Nanobody variants against YggL

The target is the 50S ribosome-binding protein YggL from Gammaproteobacteria: MKSLSAHEINKPRNRRLRKKLRIAEFREFGIDIRIVFCREIISHDAALDLWIDFVESQDWAFGGGGNEGGESFSGFICHSGRGTLAEPDLLAIQEWSKKQNWIKNVTHNLQDAWHSN

The starting nanobody is: EVQLVESGGRLVRTGGSLRLSCAASGSTSDIDIVGWFRQAPGKEREVVALILVGLGRTWHADFVKGRFTISRDNAKNTVYLQMNSLKPEDTAVYYCAAQLYPTRKPYWGQGTQVTVSS

Predicted complex (target, then binder):
Amino acid sequence: MKSLSAHEINKPRNRRLRKKLRIAEFREFGIDIRIVFCREIISHDAALDLWIDFVESQDWAFGGGGNEGGESFSGFICHSGRGTLAEPDLLAIQEWSKKQNWIKNVTHNLQDAWHSN
Amino acid sequence: EVQLVESGGRLVRTGGSLRLSCAASGSTSDIDIVGWFRQAPGKEREVVALILVGLGRTWHADFVKGRFTISRDNAKNTVYLQMNSLKPEDTAVYYCAAQLYPTRKPYWGQGTQVTVSS
Repeated sequence: MKSLSAHEINKPRNRRLRKKLRIAEFREFGIDIRIVFCREIISHDAALDLWIDFVESQDWAFGGGGNEGGESFSGFICHSGRGTLAEPDLLAIQEWSKKQNWIKNVTHNLQDAWHSN
Repeated sequence: EVQLVESGGRLVRTGGSLRLSCAASGSTSDIDIVGWFRQAPGKEREVVALILVGLGRTWHADFVKGRFTISRDNAKNTVYLQMNSLKPEDTAVYYCAAQLYPTRKPYWGQGTQVTVSS
């Protein structure tokens, strides 16, 4: 499905179309993510492995990465099927990240998964 | 095993447009996500845009929103990056990457050079 312009998003539409187009009450969100980690504690590959394990445990999809030997990775998380992420999912990321002694910083925010312009 | 081949990188002028292609071959049925990344000299590789193959969701980094658009031709197993309003700071090697279902570390292409001149 193509991303809609602001004008198209705001057109009056019946419930069926709002659901089909993922607009209004049917908006689906993902999460932009960036993780900075401590290379003295963990390698890039190992950090990414632990992150991917967490993502899969939540039944999410993650697209992203960084360069080998780097100190960060970033990308986008969304529901693996039809669905939306929300503030409880941000809290889940925060809680998981607190348990990881190798994380320096996590930046995350919700973003429309279909109509992000 | 998946193989990715990028193409389309070249020299263009500021304000110009360019379309990059990423052709996938090999064991492509499990590809769940395809992305474009870029790396300028002296910088870390950064994610530019992603497409989730199943539902067709797309994501674009803030620094390219409104200028770049990721898309996919389902029939050809090919993903594109349409790049408009190019700026000198867009100069980089652009990499295609694929992630398989269930979520895995990306497989990388070899890259294609984009150079934007004034």

All structures and binding outcomes here come from computation, and none has been measured.

The first candidate, G56->A/R57->N/P102->N (numbered sequentially along the chain), is predicted to be strongly deleterious. In the starting CDR2, R57 forms a salt bridge with target E28, hydrogen-bonds to the target backbone at H79 and G81, and rests against C78 and W114. Binder G56 and P102 only graze YggL. The variant cannot be placed reliably; losing the arginine is the likeliest cause, though it is not isolated.

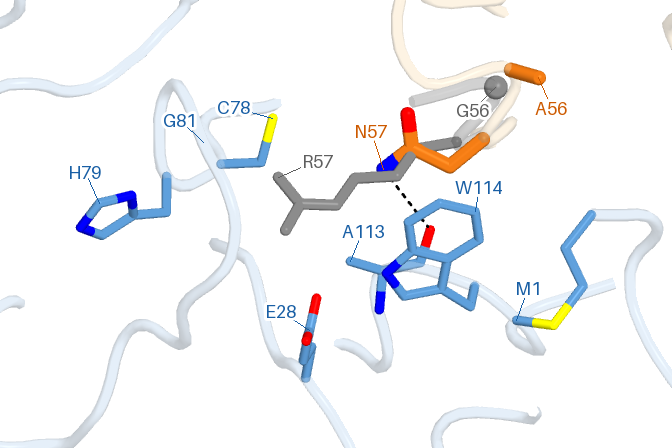
R57->N and G56->A near target E28, H79 and W114, with old side chains gray, new ones orange and target residues blue. Only one of the repeated predictions is pictured each time, with dashes for its possible hydrogen bonds; the text counts only contacts that most of the models share.

With Q99->R/P102->T/P106->A in CDR3, the modelled interaction gets much weaker. Q99 normally hydrogen-bonds to the backbone of target F62 and G64, while the prolines make glancing contacts. No dependable complex emerges, perhaps because the loop loses both its amide anchor and its stiffness.

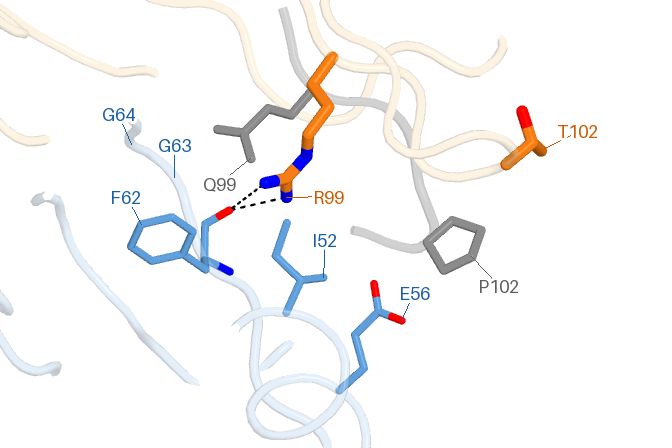
Q99->R and P102->T with target E56, F62, G63 and G64.

L55->F, in CDR2, is predicted to be highly deleterious. The leucine lies against target G81 and W114, and the variant finds no convincing binding mode. A larger, rigid ring may not fit there.

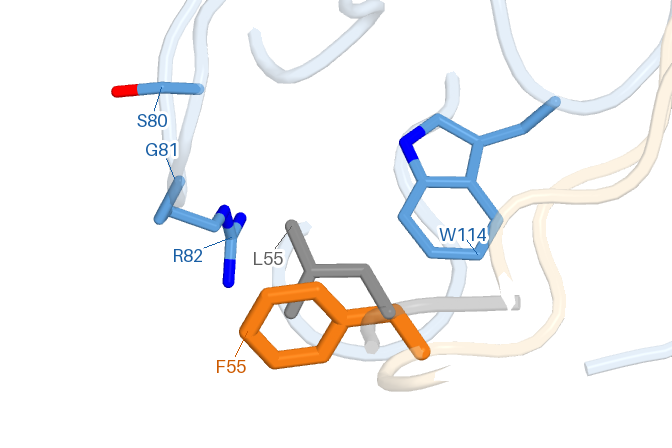
L55->F beside target G81 and W114.

The CDR1 replacement D32->E strengthens the modelled interaction and becomes the current lead. Neither acid contacts YggL steadily. Elsewhere, binder R57 gains contact with target A113, and binder K65 loses its hydrogen bond to target Q111. These shifts do not clearly explain the gain.

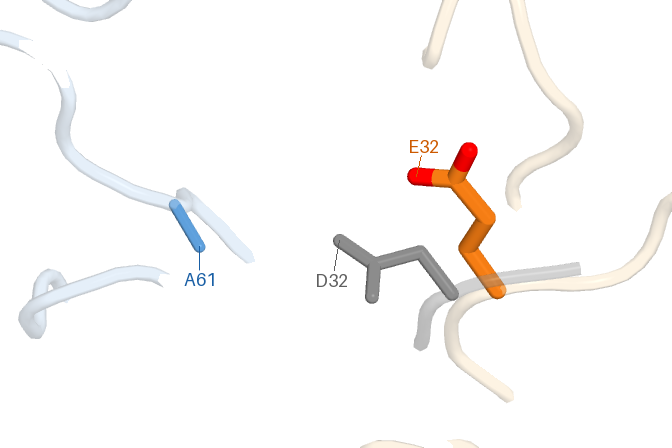
Binder D32->E with target A61.

Next, R57->Y is predicted to be deleterious. Tyrosine keeps the packing against target C78, A113 and W114, but trades hydrogen bonds to the H79 and G81 backbone for ones to E28 and the G83 backbone. Framework E44 also loses contacts with target G70 through S72, so accommodating the ring may shift the whole nanobody.

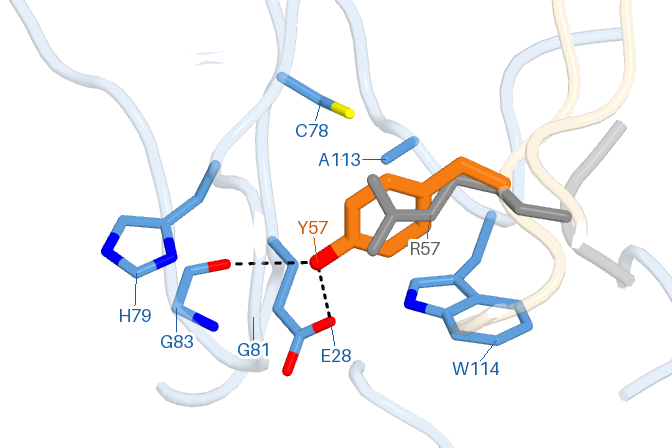
R57->Y among target E28, H79, G83 and W114.

V53->I/L55->D/P106->A is predicted to be beneficial, and all three replacements enter the current lead. D55 still leans on target W114 and makes a main-chain hydrogen bond with target M1. Binder position 53 has no lasting contact before or after, and A106 gives up the proline's light touch on target G64. The bond to M1 does not use the carboxylate, and no single replacement can take the credit.

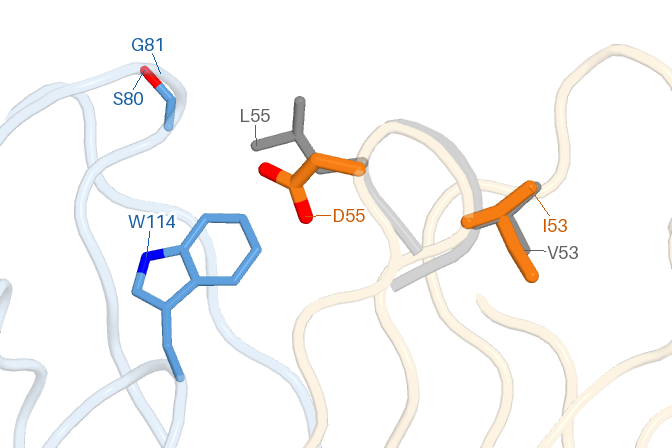
L55->D and V53->I with target S80, G81 and W114.

On making A106->P, the modelled interaction gets stronger, and this candidate becomes the current lead. The restored proline only brushes target L48 and G64, but binder Q99 and K105 gain hydrogen bonds to the backbone of target F62 and D45, respectively. Proline probably holds CDR3 in a shape that serves its neighbours. This also suggests that the preceding gain came from the CDR2 replacements.

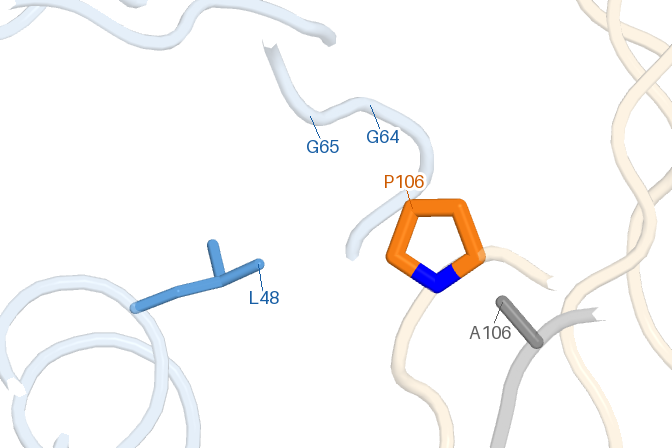
A106->P near target L48, G64 and G65.

The candidate D55->S/R57->Q/T103->S weakens the modelled interaction. S55 loses the bond to target M1, and the shorter, uncharged Q57 keeps target W114 but lets go of H79 and A113. In CDR3, S103 loses a faint contact with target I52. A looser CDR2 is a plausible explanation, although the effects cannot be separated.

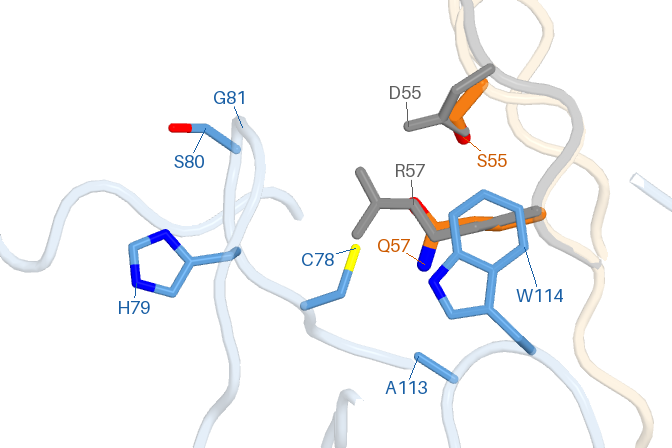
R57->Q and D55->S with target H79, A113 and W114.

P106->V is predicted to be strongly deleterious. Valine makes no steady contact, and hydrogen bonds from framework E44 to the target S72 backbone and from framework H60 to target N117 disappear. Since proline itself touches so little, the large penalty points to its control of backbone shape, which valine cannot reproduce.

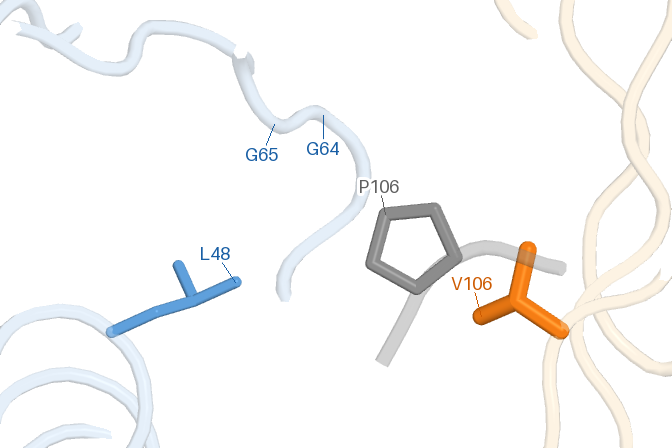
P106->V with target L48, G64 and G65.

With R57->L, the modelled interaction gets far weaker, and no reliable pose remains. Leucine offers hydrophobic surface for target A113 and W114, but it has no charge and its side chain cannot hydrogen-bond to the H79 backbone. Packing alone seems insufficient here.

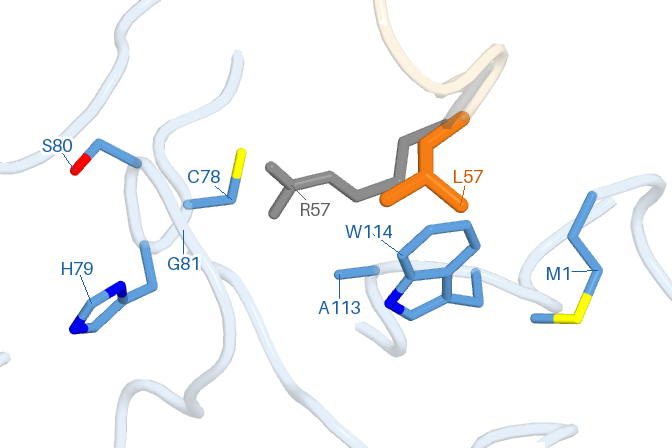
R57->L laid onto the current lead's pose, near target H79, A113 and W114.

I33->Q/K105->N/P106->M is predicted to be severely deleterious. In the current lead, I33 of CDR1 covers target G63, while K105 forms salt bridges with D45 and D49 on the target helix and lies along L48. The variant has no trustworthy placement, which could reflect the loss of hydrophobic cover, positive charge, loop rigidity or all of these.

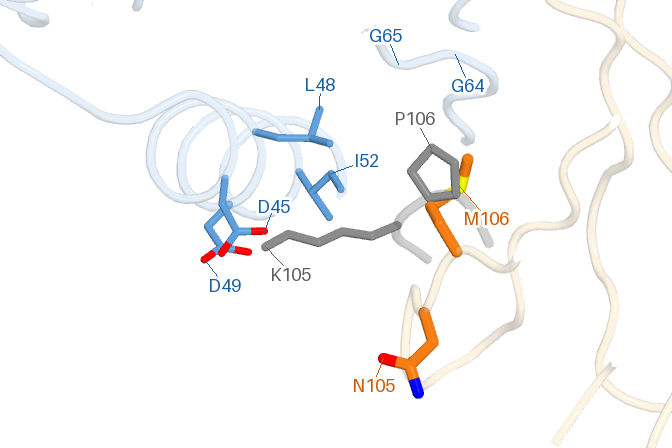
K105->N and P106->M laid onto the current lead's pose, near target D45, L48 and D49.

P102->S gives a weaker modelled interaction. This CDR3 proline only skims target E56, and serine holds no steady contact. Some distant contacts form, while framework E44 and H60 lose hydrogen bonds. A more flexible loop may be responsible, as the local contacts explain little.

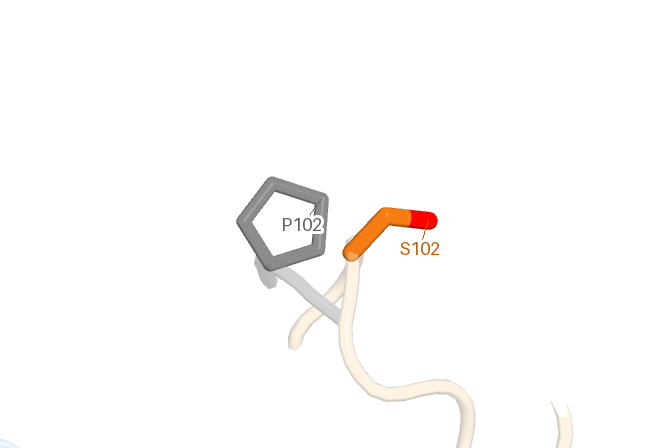
P102->S, with no target residue close enough to draw.

For D55->L/Q99->N/K105->R the prediction is neutral, so the current lead stays. L55 loses the bond to target M1 but contacts G81 and W114. N99 retains an amide's hydrogen bond to the target G64 backbone, and R105 preserves the salt bridges to target D45 and D49. Conserved chemistry in CDR3 may explain the tolerance, though gains and losses could also cancel.

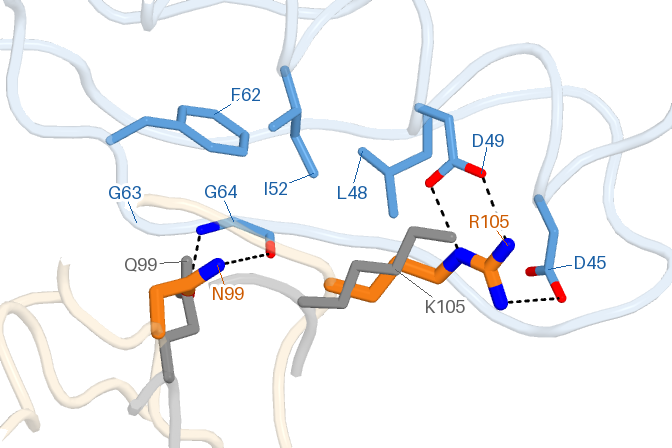
K105->R and Q99->N with target D45, D49, F62 and G64.

The replacement R57->I is predicted to be strongly deleterious and leaves no credible complex. Like leucine, isoleucine lacks the long reach and polar tip that let arginine lie against target W114 while bonding to the H79 backbone, which probably accounts for their similar results.

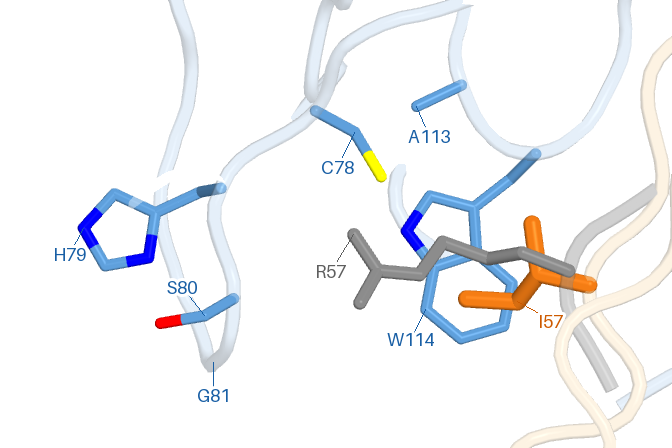
R57->I laid onto the current lead's pose, near target H79, A113 and W114.

Under Q99->L/K105->R/P106->A, the modelled interaction gets much weaker. L99 still covers target G63 but loses the hydrogen bonds on either side, and neither R105 nor A106 engages YggL steadily. R105 reaches the target aspartates in the candidate with N99 and P106, so its disengagement here suggests a poorly positioned loop.

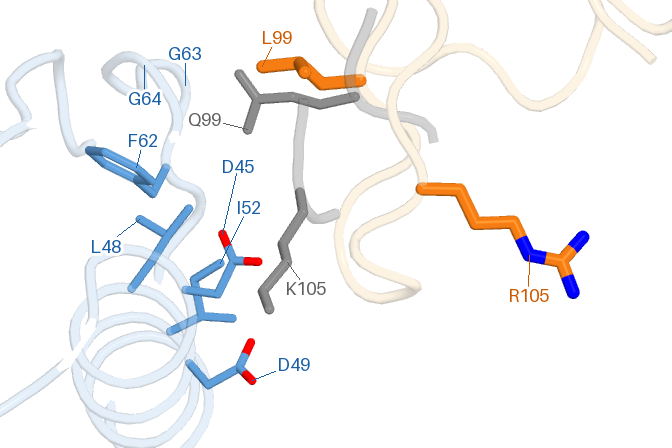
Q99->L and K105->R with target D45, D49 and G63.

L50->Y/R57->L/Q99->N is predicted to be highly deleterious. In CDR2, Y50 extends leucine's contact with target G63 to G64, G75 and F76 and adds hydrogen bonds to the backbone. N99 keeps the bond to target G64, but L57 loses the one to H79. The result fits the penalty of R57->L alone, although the tyrosine could contribute.

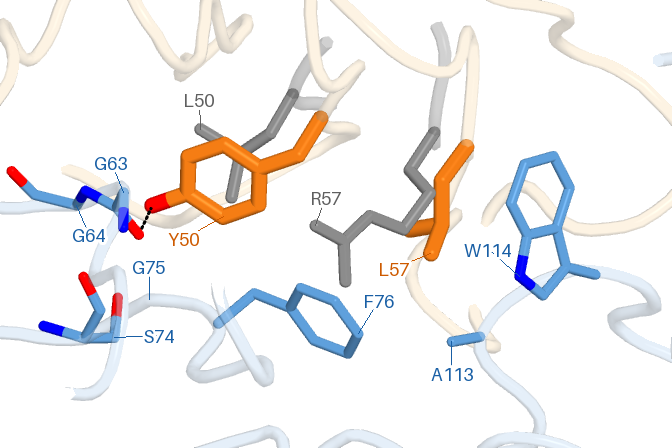
L50->Y and R57->L with target G63, G64, F76 and W114.

The candidate E32->D/L52->Y/Q99->R makes the modelled interaction weaker. Where L52 of CDR2 only grazes target C78, tyrosine sits against F76 and C78 and bonds to the G63 and F76 backbone. However, R99 keeps only the bond to target F62, and binder D32, still without steady contact, undoes an earlier gain. These costs may outweigh anything the ring adds.

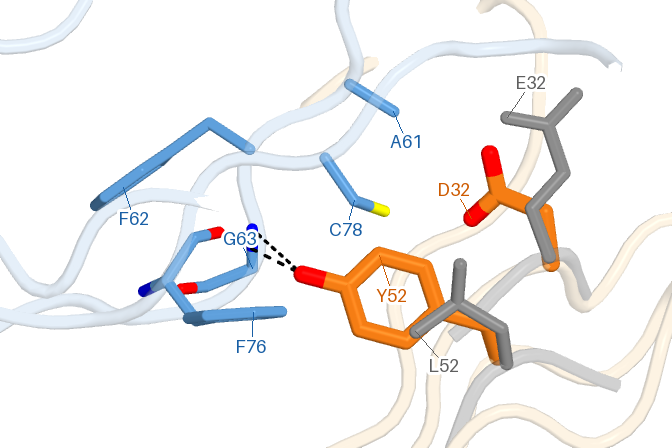
Binder L52->Y and E32->D with target A61, G63, F76 and C78.

The best design overall carries D32->E/V53->I/L55->D, retains P106, and is predicted to bind far better than the start: EVQLVESGGRLVRTGGSLRLSCAASGSTSDIEIVGWFRQAPGKEREVVALILIGDGRTWHADFVKGRFTISRDNAKNTVYLQMNSLKPEDTAVYYCAAQLYPTRKPYWGQGTQVTVSS

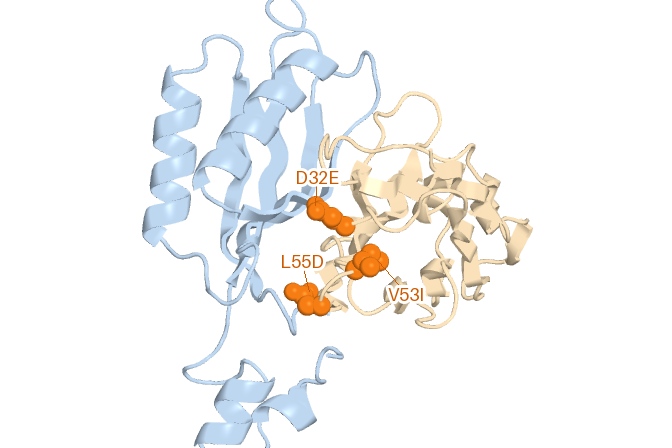
The final complex, with the target pale blue, the binder pale orange and side chains that differ from the start as orange spheres.

Against YggL, the predictions favor a binder that hydrogen-bonds to exposed backbone and brings positive charge to the acidic helix. Binder position 57 prefers arginine, which combines packing against target W114 with a bond to H79. Position 99 suits an amide facing target F62 through G64. Binder R104 pairs with target E56, and a long basic side chain at 105 pairs with target D45 and D49. Around these, binder I33, F37, V47, L50 and W59 cover the glycine-rich target strands, supported by polar framework contacts from E44, R45, H60 and K65.

The predictions also favor binder residues that touch little: prolines at 102 and 106, glutamate at 32, and I53 in company with D55. They argue against purely aliphatic side chains at 57, phenylalanine at 55 and replacing the CDR3 prolines. Extra contacts from tyrosine at 50 or 52 bring no net predicted benefit in candidates that also give up R57 or the amide at 99.